The target is a PDZ domain-containing protein from Polarella glacialis.

Target sequence: MDLDVTDEEFIQVVKINGGLIMEHNLTSPPEMRICEGDCIRGVNFVRGTESMFNLLKANRSPQLDLVIRRCYEFPVNLRPCEGSLKLELLMSQSPSLFVKTIYPGPVTDWNHENPDRAIKVGDRITSVNGVRGKPKDLLTALRTLAGLAPVGVGMTGPRVASVTDGRPVLFVLARCASKDLWWYA

Starting minibinder sequence: MSDDDYRLIYSIARYDKKTGDIDLLDPFPSGSINFRFLPAPEEDDDDDYEIVKINGREYLLVRV

A model of the two together, with the target as the first chain:
Amino acid sequence: MDLDVTDEEFIQVVKINGGLIMEHNLTSPPEMRICEGDCIRGVNFVRGTESMFNLLKANRSPQLDLVIRRCYEFPVNLRPCEGSLKLELLMSQSPSLFVKTIYPGPVTDWNHENPDRAIKVGDRITSVNGVRGKPKDLLTALRTLAGLAPVGVGMTGPRVASVTDGRPVLFVLARCASKDLWWYA
Amino acid sequence: MSDDDYRLIYSIARYDKKTGDIDLLDPFPSGSINFRFLPAPEEDDDDDYEIVKINGREYLLVRV
């Protein structure tokens, strides 16, 4: 498995490269499969990315127990905005941008109006107005579409999302489900 | 026992908090599971990155 260690709590599965995991998936119902985007929360009752990483790297146990959470996606429609979104993002090892820090601004305004779909630190941006792919492609789409062009300097830069349409900036966020707890006995 | 003699046995369980049920998924047969930790994203000279260190690893931070 190819693994992303950007999050301090979860190790994300980026790719399944064959072997025992793929053989398990080929013979298992969909709900029992390990999927790309799944998050490892525990390894042999150890939690935290650094501790789990060290345990997997050492590979000294004859048994490996994984606690896995399924991730889900949800849409966020930010209004067309001027200037910065007030986010700090990490260029992740997966096809996503990792939300590291949220400052007061358009995202916190969304969160106040939409508490059931609030953006949180640890979420991953997986799509920007239908663009998916490498972190650089997402970042380019985000900067082009989010209205990061200067405003109020006597020049109006058109938004890529089309100012004439008045469409909001559409994100897709990925988050690990809190209700689906996987563990080994 | 040496590390070369170890075999990984992999199994997953689903826990339902509402019912208290634990469903054991099929255990993997004896064998190896290869883990690859992906390298850090490549720095791009065209972008304004900040390098941050988290748990001894370097990451590229961007502000939007």
């Amino acid at each position: 498995m190819d693994l992303d260690v950007t999050d301090e709590e979860f190790i994300q599965v980026v790719k399944i490269n064959g072997g025992l995991i793929m053989e398990h998936n080929l013979t298992s119902p969909p709900e029992m499969r390990i999927c790309e985007g799944d998050c490892i929360r525990g390894v042999n009752f150890v939690r935290g990315t650094e501790s789990m990483f060290n345990l997997l790297k050492a590979n000294r146990s004859p048994q490996l127990d994984l606690v896995i959470r399924r991730c889900y996606e949800f849409p966020v429609n930010l209004r067309p905005c001027e200037g910065s979104l007030k986010l700090e993002l990490l260029m992740s090892q997966s096809p996503s941008l990792f939300v590291k820090t949220i400052y007061p601004g358009p995202v916190t305004d969304w969160n106040h109006e939409n508490p059931d779909r609030a953006i949180k630190v640890g979420d991953r941006i997986t799509s920007v107005n239908g663009v998916r792919g490498k972190p650089k492609d997402l970042l380019t789409a985000l900067r082009t579409l989010a209205g990061l062009a200067p405003v109020g300097v006597g020049m109006t830069g058109p938004r890529v999302a089309s100012v004439t349409d008045g469409r909001p900036v559409l994100f897709v966020l990925a988050r690990c489900a809190s209700k689906d707890l996987w563990w080994y006995a | 026992m040496s590390d070369d003699d170890y075999r990984l046995i992999y199994s997953i369980a689903r826990y339902d908090k509402k019912t208290g049920d634990i469903d054991l998924l099929d255990p993997f047969p004896s064998g190896s599971i290869n883990f690859r930790f992906l390298p850090a994203p490549e720095e791009d000279d065209d972008d304004d990155y900040e390098i941050v260190k988290i748990n001894g690893r370097e990451y590229l931070l961007v502000r939007v």

All structures and binding outcomes here are computer predictions, not measurements.

## Candidate 1

Problem: Binder Leu60 lies against target Met91, sharing a backbone hydrogen bond. Binder Val64 hydrogen-bonds along target residues 84 to 87 and nestles among Leu85, Leu87, Leu89 and Leu142. Suppose the swaps L60M and V64T are present. Is binding predicted to be poorer than for the baseline, currently the starting design?

Solution: Yes, poorer, and no reliable pose emerges. Threonine's hydroxyl probably suits a leucine-lined pocket badly, though L60M may also contribute. The baseline stays.

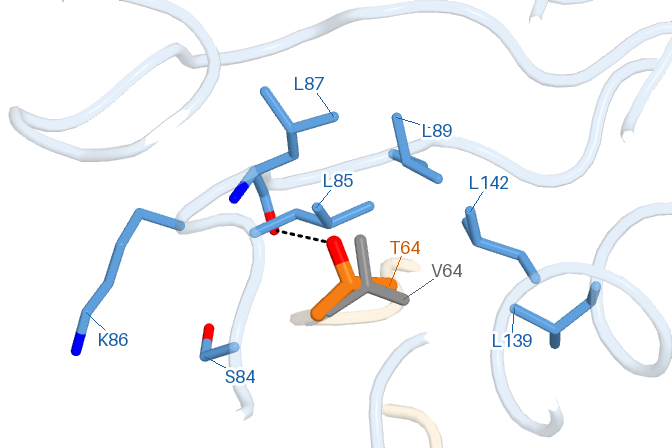
Binder swap V64T near target Leu85, Leu87, Leu89 and Leu142, with the old side chain gray, the new one orange and target residues blue. Throughout, dashed lines are the polar contacts of just the one model drawn; the text counts only contacts that most of the models share.

## Candidate 2

Problem: Binder Phe28 rests on target His24. Binder Arg36 pairs its backbone with target Met1 and Leu3 and forms a salt bridge with Asp2. Could F28Q and R36K boost predicted binding?

Solution: No, it likely stays level. In a shifted pose, Gln28 has no lasting partner, while Lys36 keeps the backbone bonds and touches Asp2 without a salt bridge. That bridge and the His24 contact appear dispensable. Neither swap is kept.

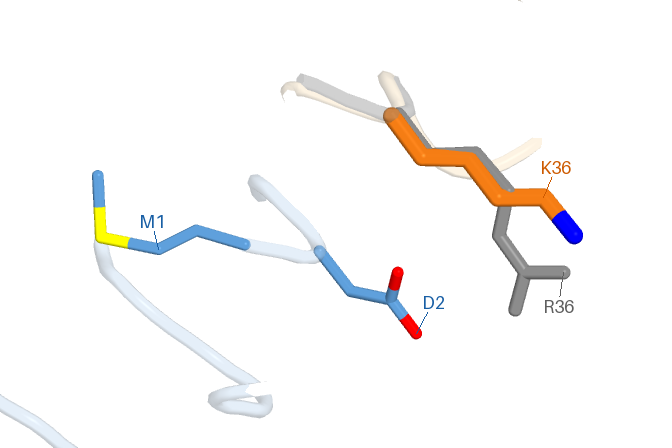
R36K beside target Met1 and Asp2.

## Candidate 3

Problem: Binder Leu8 only grazes target Leu20, Asn59, Ser61 and Pro62, and binder Ile22 has no consistent contact. True or false: with L8I and I22L, predicted binding falls below the baseline's.

Solution: False; it is about the same. Neither new residue holds on to the target, so reshaping these hydrophobic side chains seems to matter little here. The baseline is unchanged.

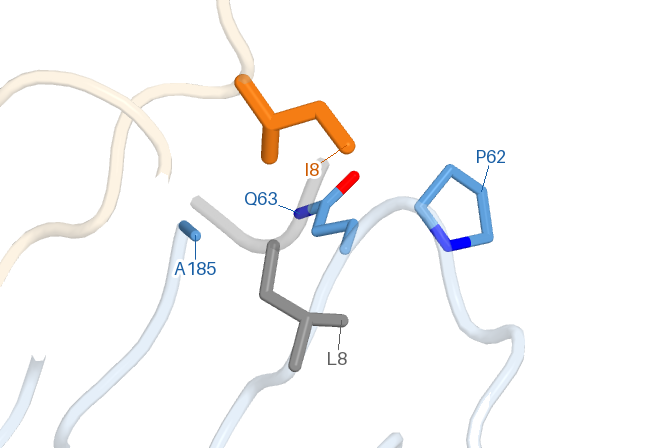
L8I near target Pro62, Gln63 and Ala185, with the old binder overlaid on the new pose.

## Candidate 4

Problem: Binder Leu24 makes no stable contact. Binder Leu38 sits against target Asp2, Leu3, Val14 and Gln93, with backbone bonds to Leu3 and Gln93. Where does the L24V and L38K candidate land relative to the baseline?

Solution: Below it in the prediction, with no dependable pose. Lysine brings a charge to a partly hydrophobic site, a plausible cost, although the two swaps cannot be separated. Both are dropped.

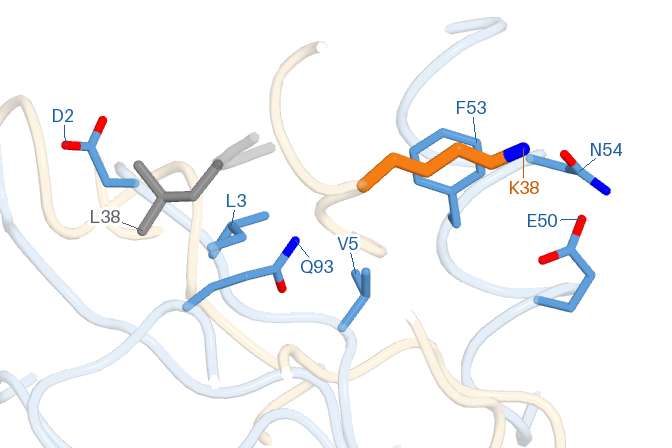
L38K overlaid on the earlier pose, near target Asp2, Leu3, Val5 and Gln93.

## Candidate 5

Problem: Binder Pro41 leans on target Met91, and binder Asn55 brushes target Glu8 and Glu50. Would P41R and N55D improve predicted binding?

Solution: Probably not; it looks worse, and the binder's placement is uncertain. Asp55 may be repelled by the two glutamates, and losing proline may loosen its loop. The baseline holds.

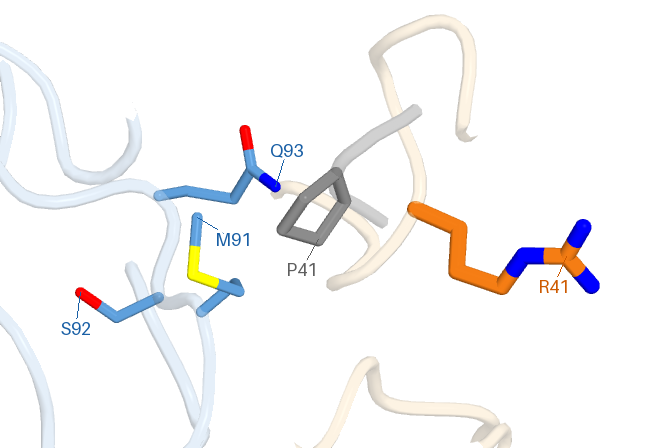
P41R beside target Met91, Ser92 and Gln93.

## Candidate 6

Problem: Binder Pro39 scarcely reaches target Gln93, and binder Asn55 again just skims target Glu8 and Glu50. Which better describes the P39K and N55L candidate: a stronger predicted binder than the baseline, or a weaker one?

Solution: A stronger one. Leu55 settles against target Val5, Thr49, Glu50 and Phe53, and Lys39 forms a backbone hydrogen bond with Gln93, while binder Leu38 loses its own bond to that residue. Leucine can cover nonpolar surface, and lysine has the backbone NH that proline lacks, so either may help. Both swaps enter the baseline.

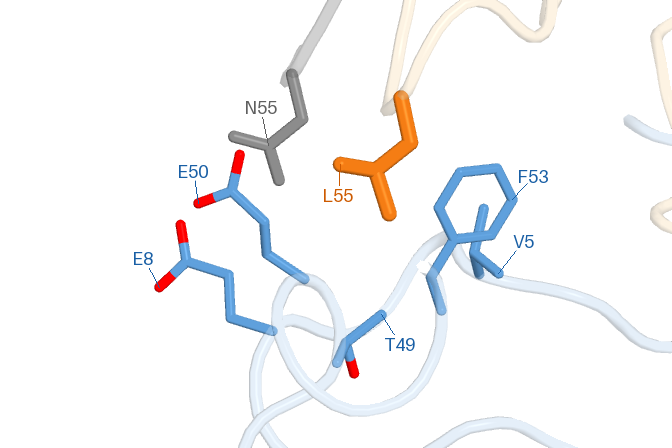
N55L among target Val5, Glu8, Thr49, Glu50 and Phe53.

## Candidate 7

Problem: Binder Asp26 has no regular partner, and binder Leu60 now meets target Met91 only through a backbone bond. Suppose D26I and L60N are present. Does the design become a poorer predicted binder?

Solution: No, a better one. The pose shifts, and Ile26 lies against target Leu56 and Asn59. Asn60 retains the backbone bond and also rests on Met91. Elsewhere, binder Ser11 gains bonds to the backbone of target Leu56 and Lys57. Replacing a charge with a hydrophobic group near Leu56 may explain the gain, though neither swap is tested alone. This becomes the baseline.

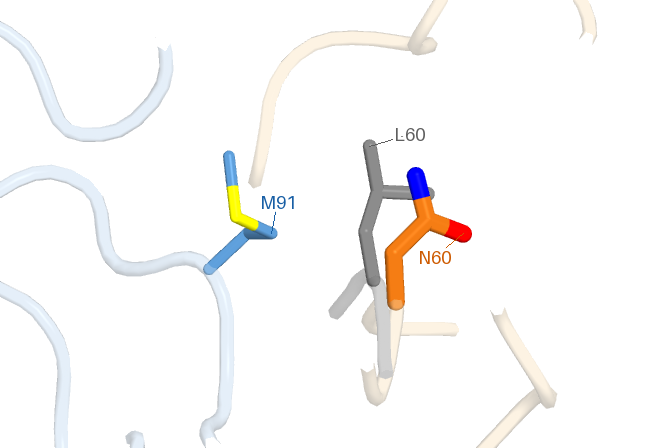
L60N next to target Met91.

## Candidate 8

Problem: Binder Ile22 now touches target Phe53, and binder Leu24 covers target Phe53, Leu56 and Lys57. Could I22L and L24T raise predicted affinity?

Solution: No, they likely reduce it. The binder moves, leaving Leu22 without a firm contact and Thr24 just grazing target Met32. Threonine is shorter and more polar than leucine, so it probably covers the Phe53 and Leu56 patch poorly. The pair is discarded.

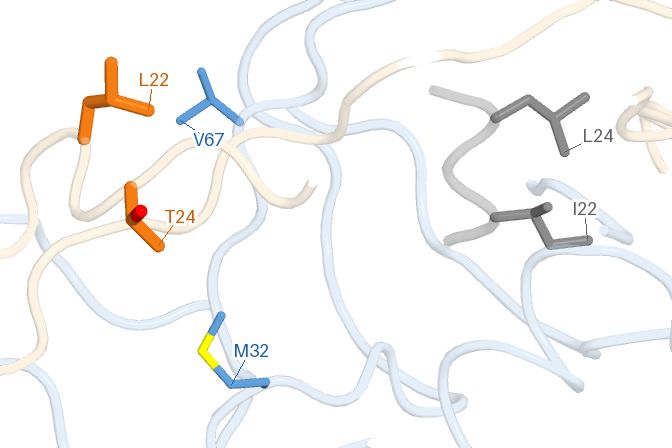
L24T and I22L with target Met32 and Val67, the old binder overlaid on the new pose.

## Candidate 9

Problem: Binder Leu38 contacts target Asp2, Leu3, Val14 and Gln93, while binder Leu55 contacts target Val5, Glu50 and Phe53. True or false: with L38F and L55I, the design is no longer predicted to bind as well as the baseline.

Solution: True, by a wide margin, and no credible pose remains. Both swaps stay hydrophobic, which points to shape: phenylalanine is bulkier, and isoleucine branches closer to the backbone. Either could spoil the fit, and neither is kept.

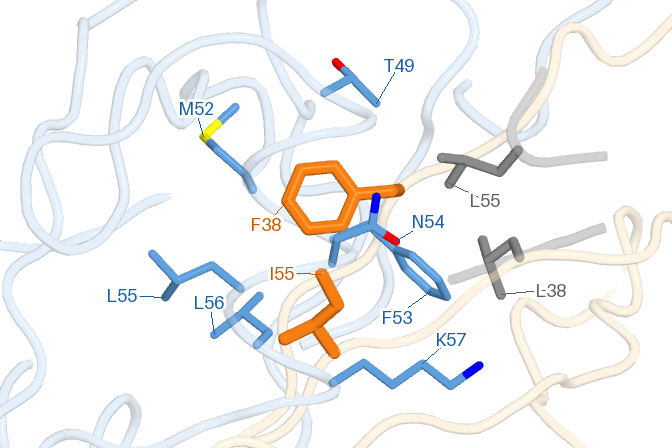
L38F and L55I overlaid on the earlier pose, near target Thr49, Phe53 and Leu56.

## Candidate 10

Problem: Binder Pro41 now rests on target Gln93, and binder Val64 still occupies the pocket of target Leu85, Leu87, Leu89 and Leu142. Where is the P41Y and V64W candidate predicted to land against the baseline?

Solution: Far below it, without a trustworthy pose. PDZ domains typically hold a partner's last residue in a snug hydrophobic pocket, and tryptophan is probably too large for this one. Tyr41 may add to the cost. The baseline stands.

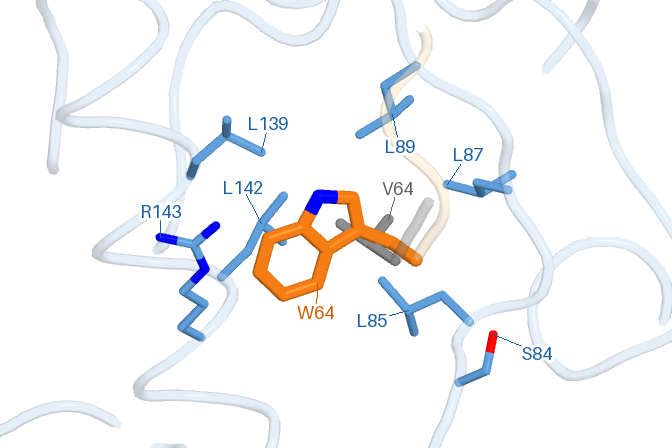
V64W among target Leu85, Leu87, Leu89, Leu139 and Leu142.

## Candidate 11

Problem: Binder Ile22 touches target Phe53. Binder Arg36 has backbone bonds to target Met1 and Leu3 and a salt bridge to Asp2. Would I22L and R36H make a better predicted binder?

Solution: Probably, yes. Leu22 reaches both Phe53 and Lys57 on the target, and His36 keeps the backbone pairing while hydrogen-bonding to Asp2. Binder Phe28 also gains target Pro62 and Gln63, although binder Ser11 loses its bonds to Leu56 and Lys57. A neutral hydrogen bond may serve Asp2 well enough. I22L has now appeared in level, worse and better candidates, so its own value is unclear. Both swaps join the baseline.

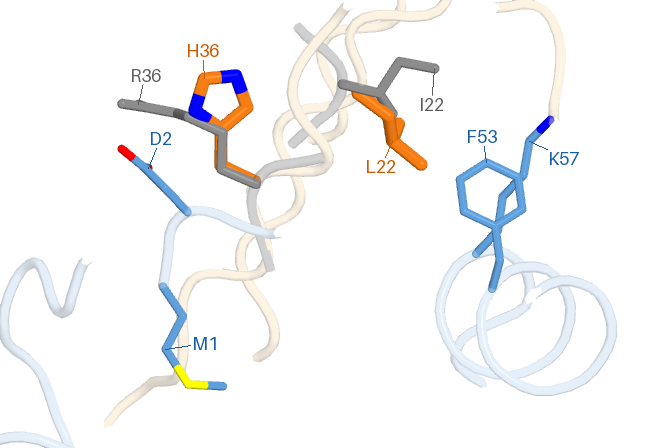
R36H and I22L with target Met1, Asp2, Phe53 and Lys57.

## Candidate 12

Problem: Binder Phe28 sits among target Leu20, Pro62, Gln63, Leu64 and Ala185. Binder Leu61 lies across target Glu88, Leu90 and Lys100. With F28L and L61K, is the candidate predicted to be stronger or weaker than the baseline?

Solution: Much weaker, with no convincing pose. Lys61 would put a positive charge beside target Leu90 and Lys100, perhaps outweighing any attraction to Glu88. Position 28 lost its ring harmlessly in candidate 2, which casts suspicion on L61K, though Phe28 had fewer contacts then. Both are rejected.

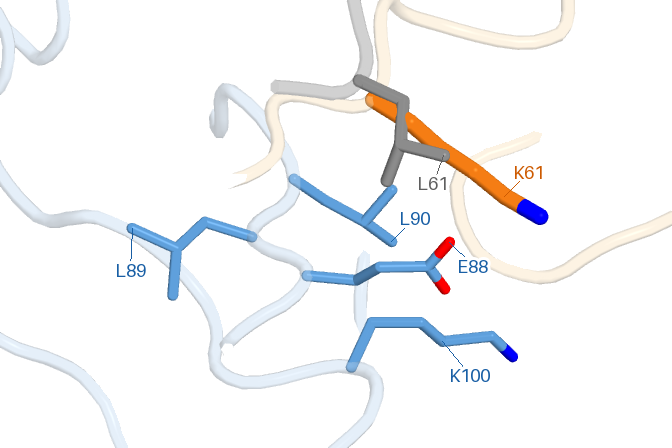
L61K beside target Glu88, Leu89, Leu90 and Lys100.

## Candidate 13

Problem: Binder Asp21 has no persistent contact, and binder Leu55 rests on target Val5, Glu50 and Phe53. Suppose D21E and L55N are present. Does predicted binding suffer?

Solution: Yes, greatly. In a changed pose, Glu21 forms a salt bridge with target Arg69 and meets Tyr72, Ala177 and Ser178. Asn55 hydrogen-bonds to target Glu8 but gives up leucine's packing. The new polar contacts apparently cannot replace that nonpolar cover. The baseline remains.

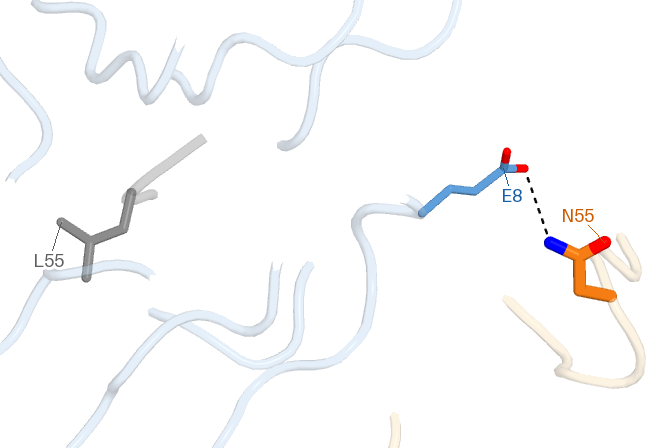
L55N near target Glu8, with the old binder overlaid on the new pose.

## Candidate 14

Problem: Binder Gly31 lightly touches target Leu20, and the backbone of binder Lys39 bonds to target Gln93. Could G31R and K39E strengthen predicted binding?

Solution: No, they likely weaken it. The pose changes, Arg31 finds no lasting partner, and Glu39 still bonds to Gln93 through its backbone. These local contacts do not explain the decline; losing glycine's flexibility or reversing the charge at 39 might. Neither swap carries forward.

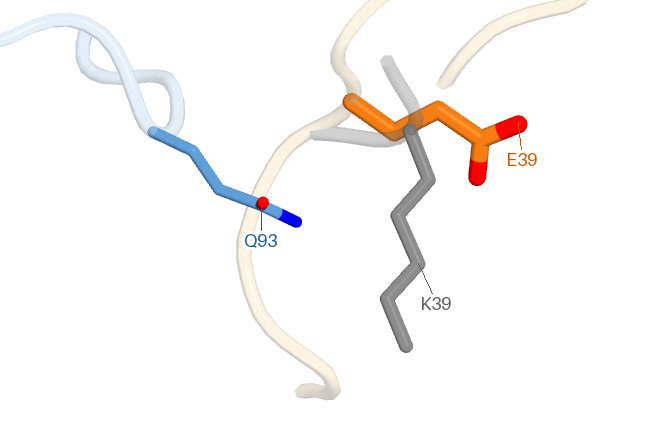
K39E next to target Gln93.

## Candidate 15

Problem: Binder Asp21 has no fixed partner, and binder Phe28 contacts target Leu20, Pro62, Gln63, Leu64 and Ala185. True or false: D21E with F28Q lowers predicted binding.

Solution: False; it is roughly equal. The binder repositions, and Glu21 forms salt bridges with target Arg41 and Arg69. Gln28 hydrogen-bonds to target Asn59, Ser61 and Pro62 and touches Leu64, perhaps making up for the lost ring. Since D21E is tolerated here, L55N is the likelier cause of candidate 13's drop. The baseline is retained.

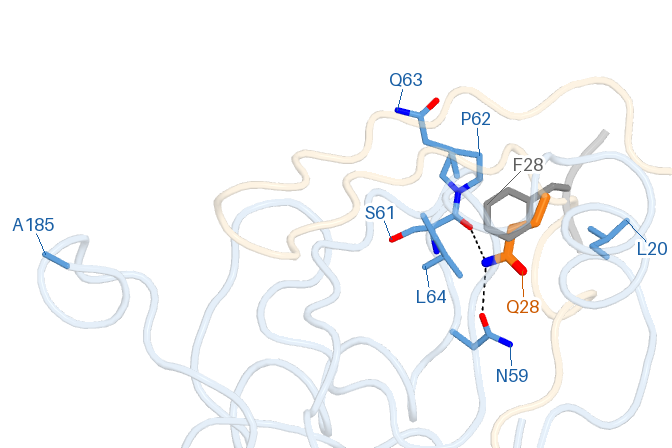
F28Q among target Leu20, Asn59, Ser61, Pro62 and Leu64.

## Candidate 16

Problem: Neither Asp4 nor Leu8 of the binder consistently touches the target. Where does the D4E and L8I candidate rank against the baseline in predicted binding?

Solution: Below it. Neither new residue engages the target, and a pose shift takes binder Leu22 and Leu24 off target Phe53, Lys57 and Leu56. Candidate 15 loses those same contacts yet stays level, so the contacts leave this result unexplained. Both swaps are dropped.

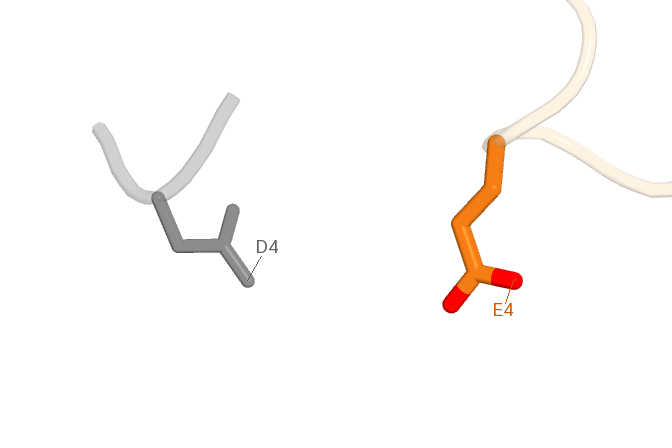
D4E with the old binder overlaid on the new pose and no target residue close enough to draw.

## What this target favors

The best design is candidate 11, which carries I22L, D26I, R36H, P39K, N55L and L60N. Its modelled interface is confident, and it is predicted to bind far better than the starting design.

Final sequence: MSDDDYRLIYSIARYDKKTGDLDLLIPFPSGSINFHFLKAPEEDDDDDYEIVKILGREYNLVRV

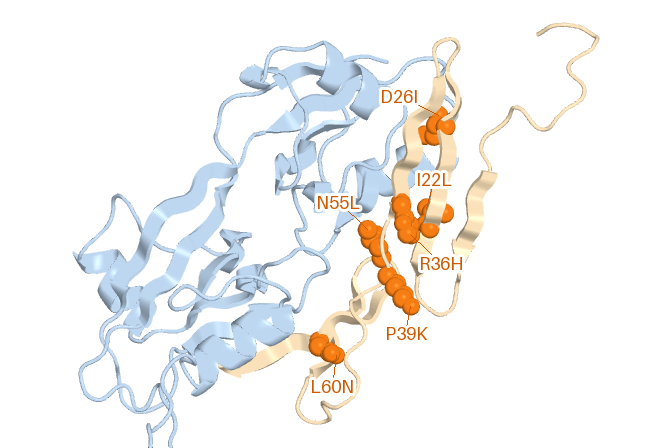
The final complex, with the target pale blue, the binder pale orange and side chains that differ from the start as orange spheres.

The predictions favor two stretches of backbone pairing: binder residues 34 to 38 along target Met1 and Leu3, and binder residues 60 to 64 along target residues 84 to 91. In the first, binder Phe35 and Phe37, never varied, cover target Leu3 and Leu56, leucine suits position 38, and histidine, arginine or lysine can face target Asp2 from position 36. In the second, the preference is for a small hydrophobic valine at 64 and leucine at 61 against target Leu90, while position 60 accepts asparagine.

Around target Phe53 and Leu56, the predictions favor hydrophobic side chains at binder positions 22, 24, 26 and especially 55, where leucine fares best. Position 28 accepts phenylalanine or glutamine.

Because every swap comes paired, the warnings are inferences. The predictions argue against polar or bulky residues at 64, lysine at 38 or 61, phenylalanine at 38, shortening Leu24, replacing Pro41, and polar residues or isoleucine at 55. Extra salt bridges from position 21 bring no predicted gain.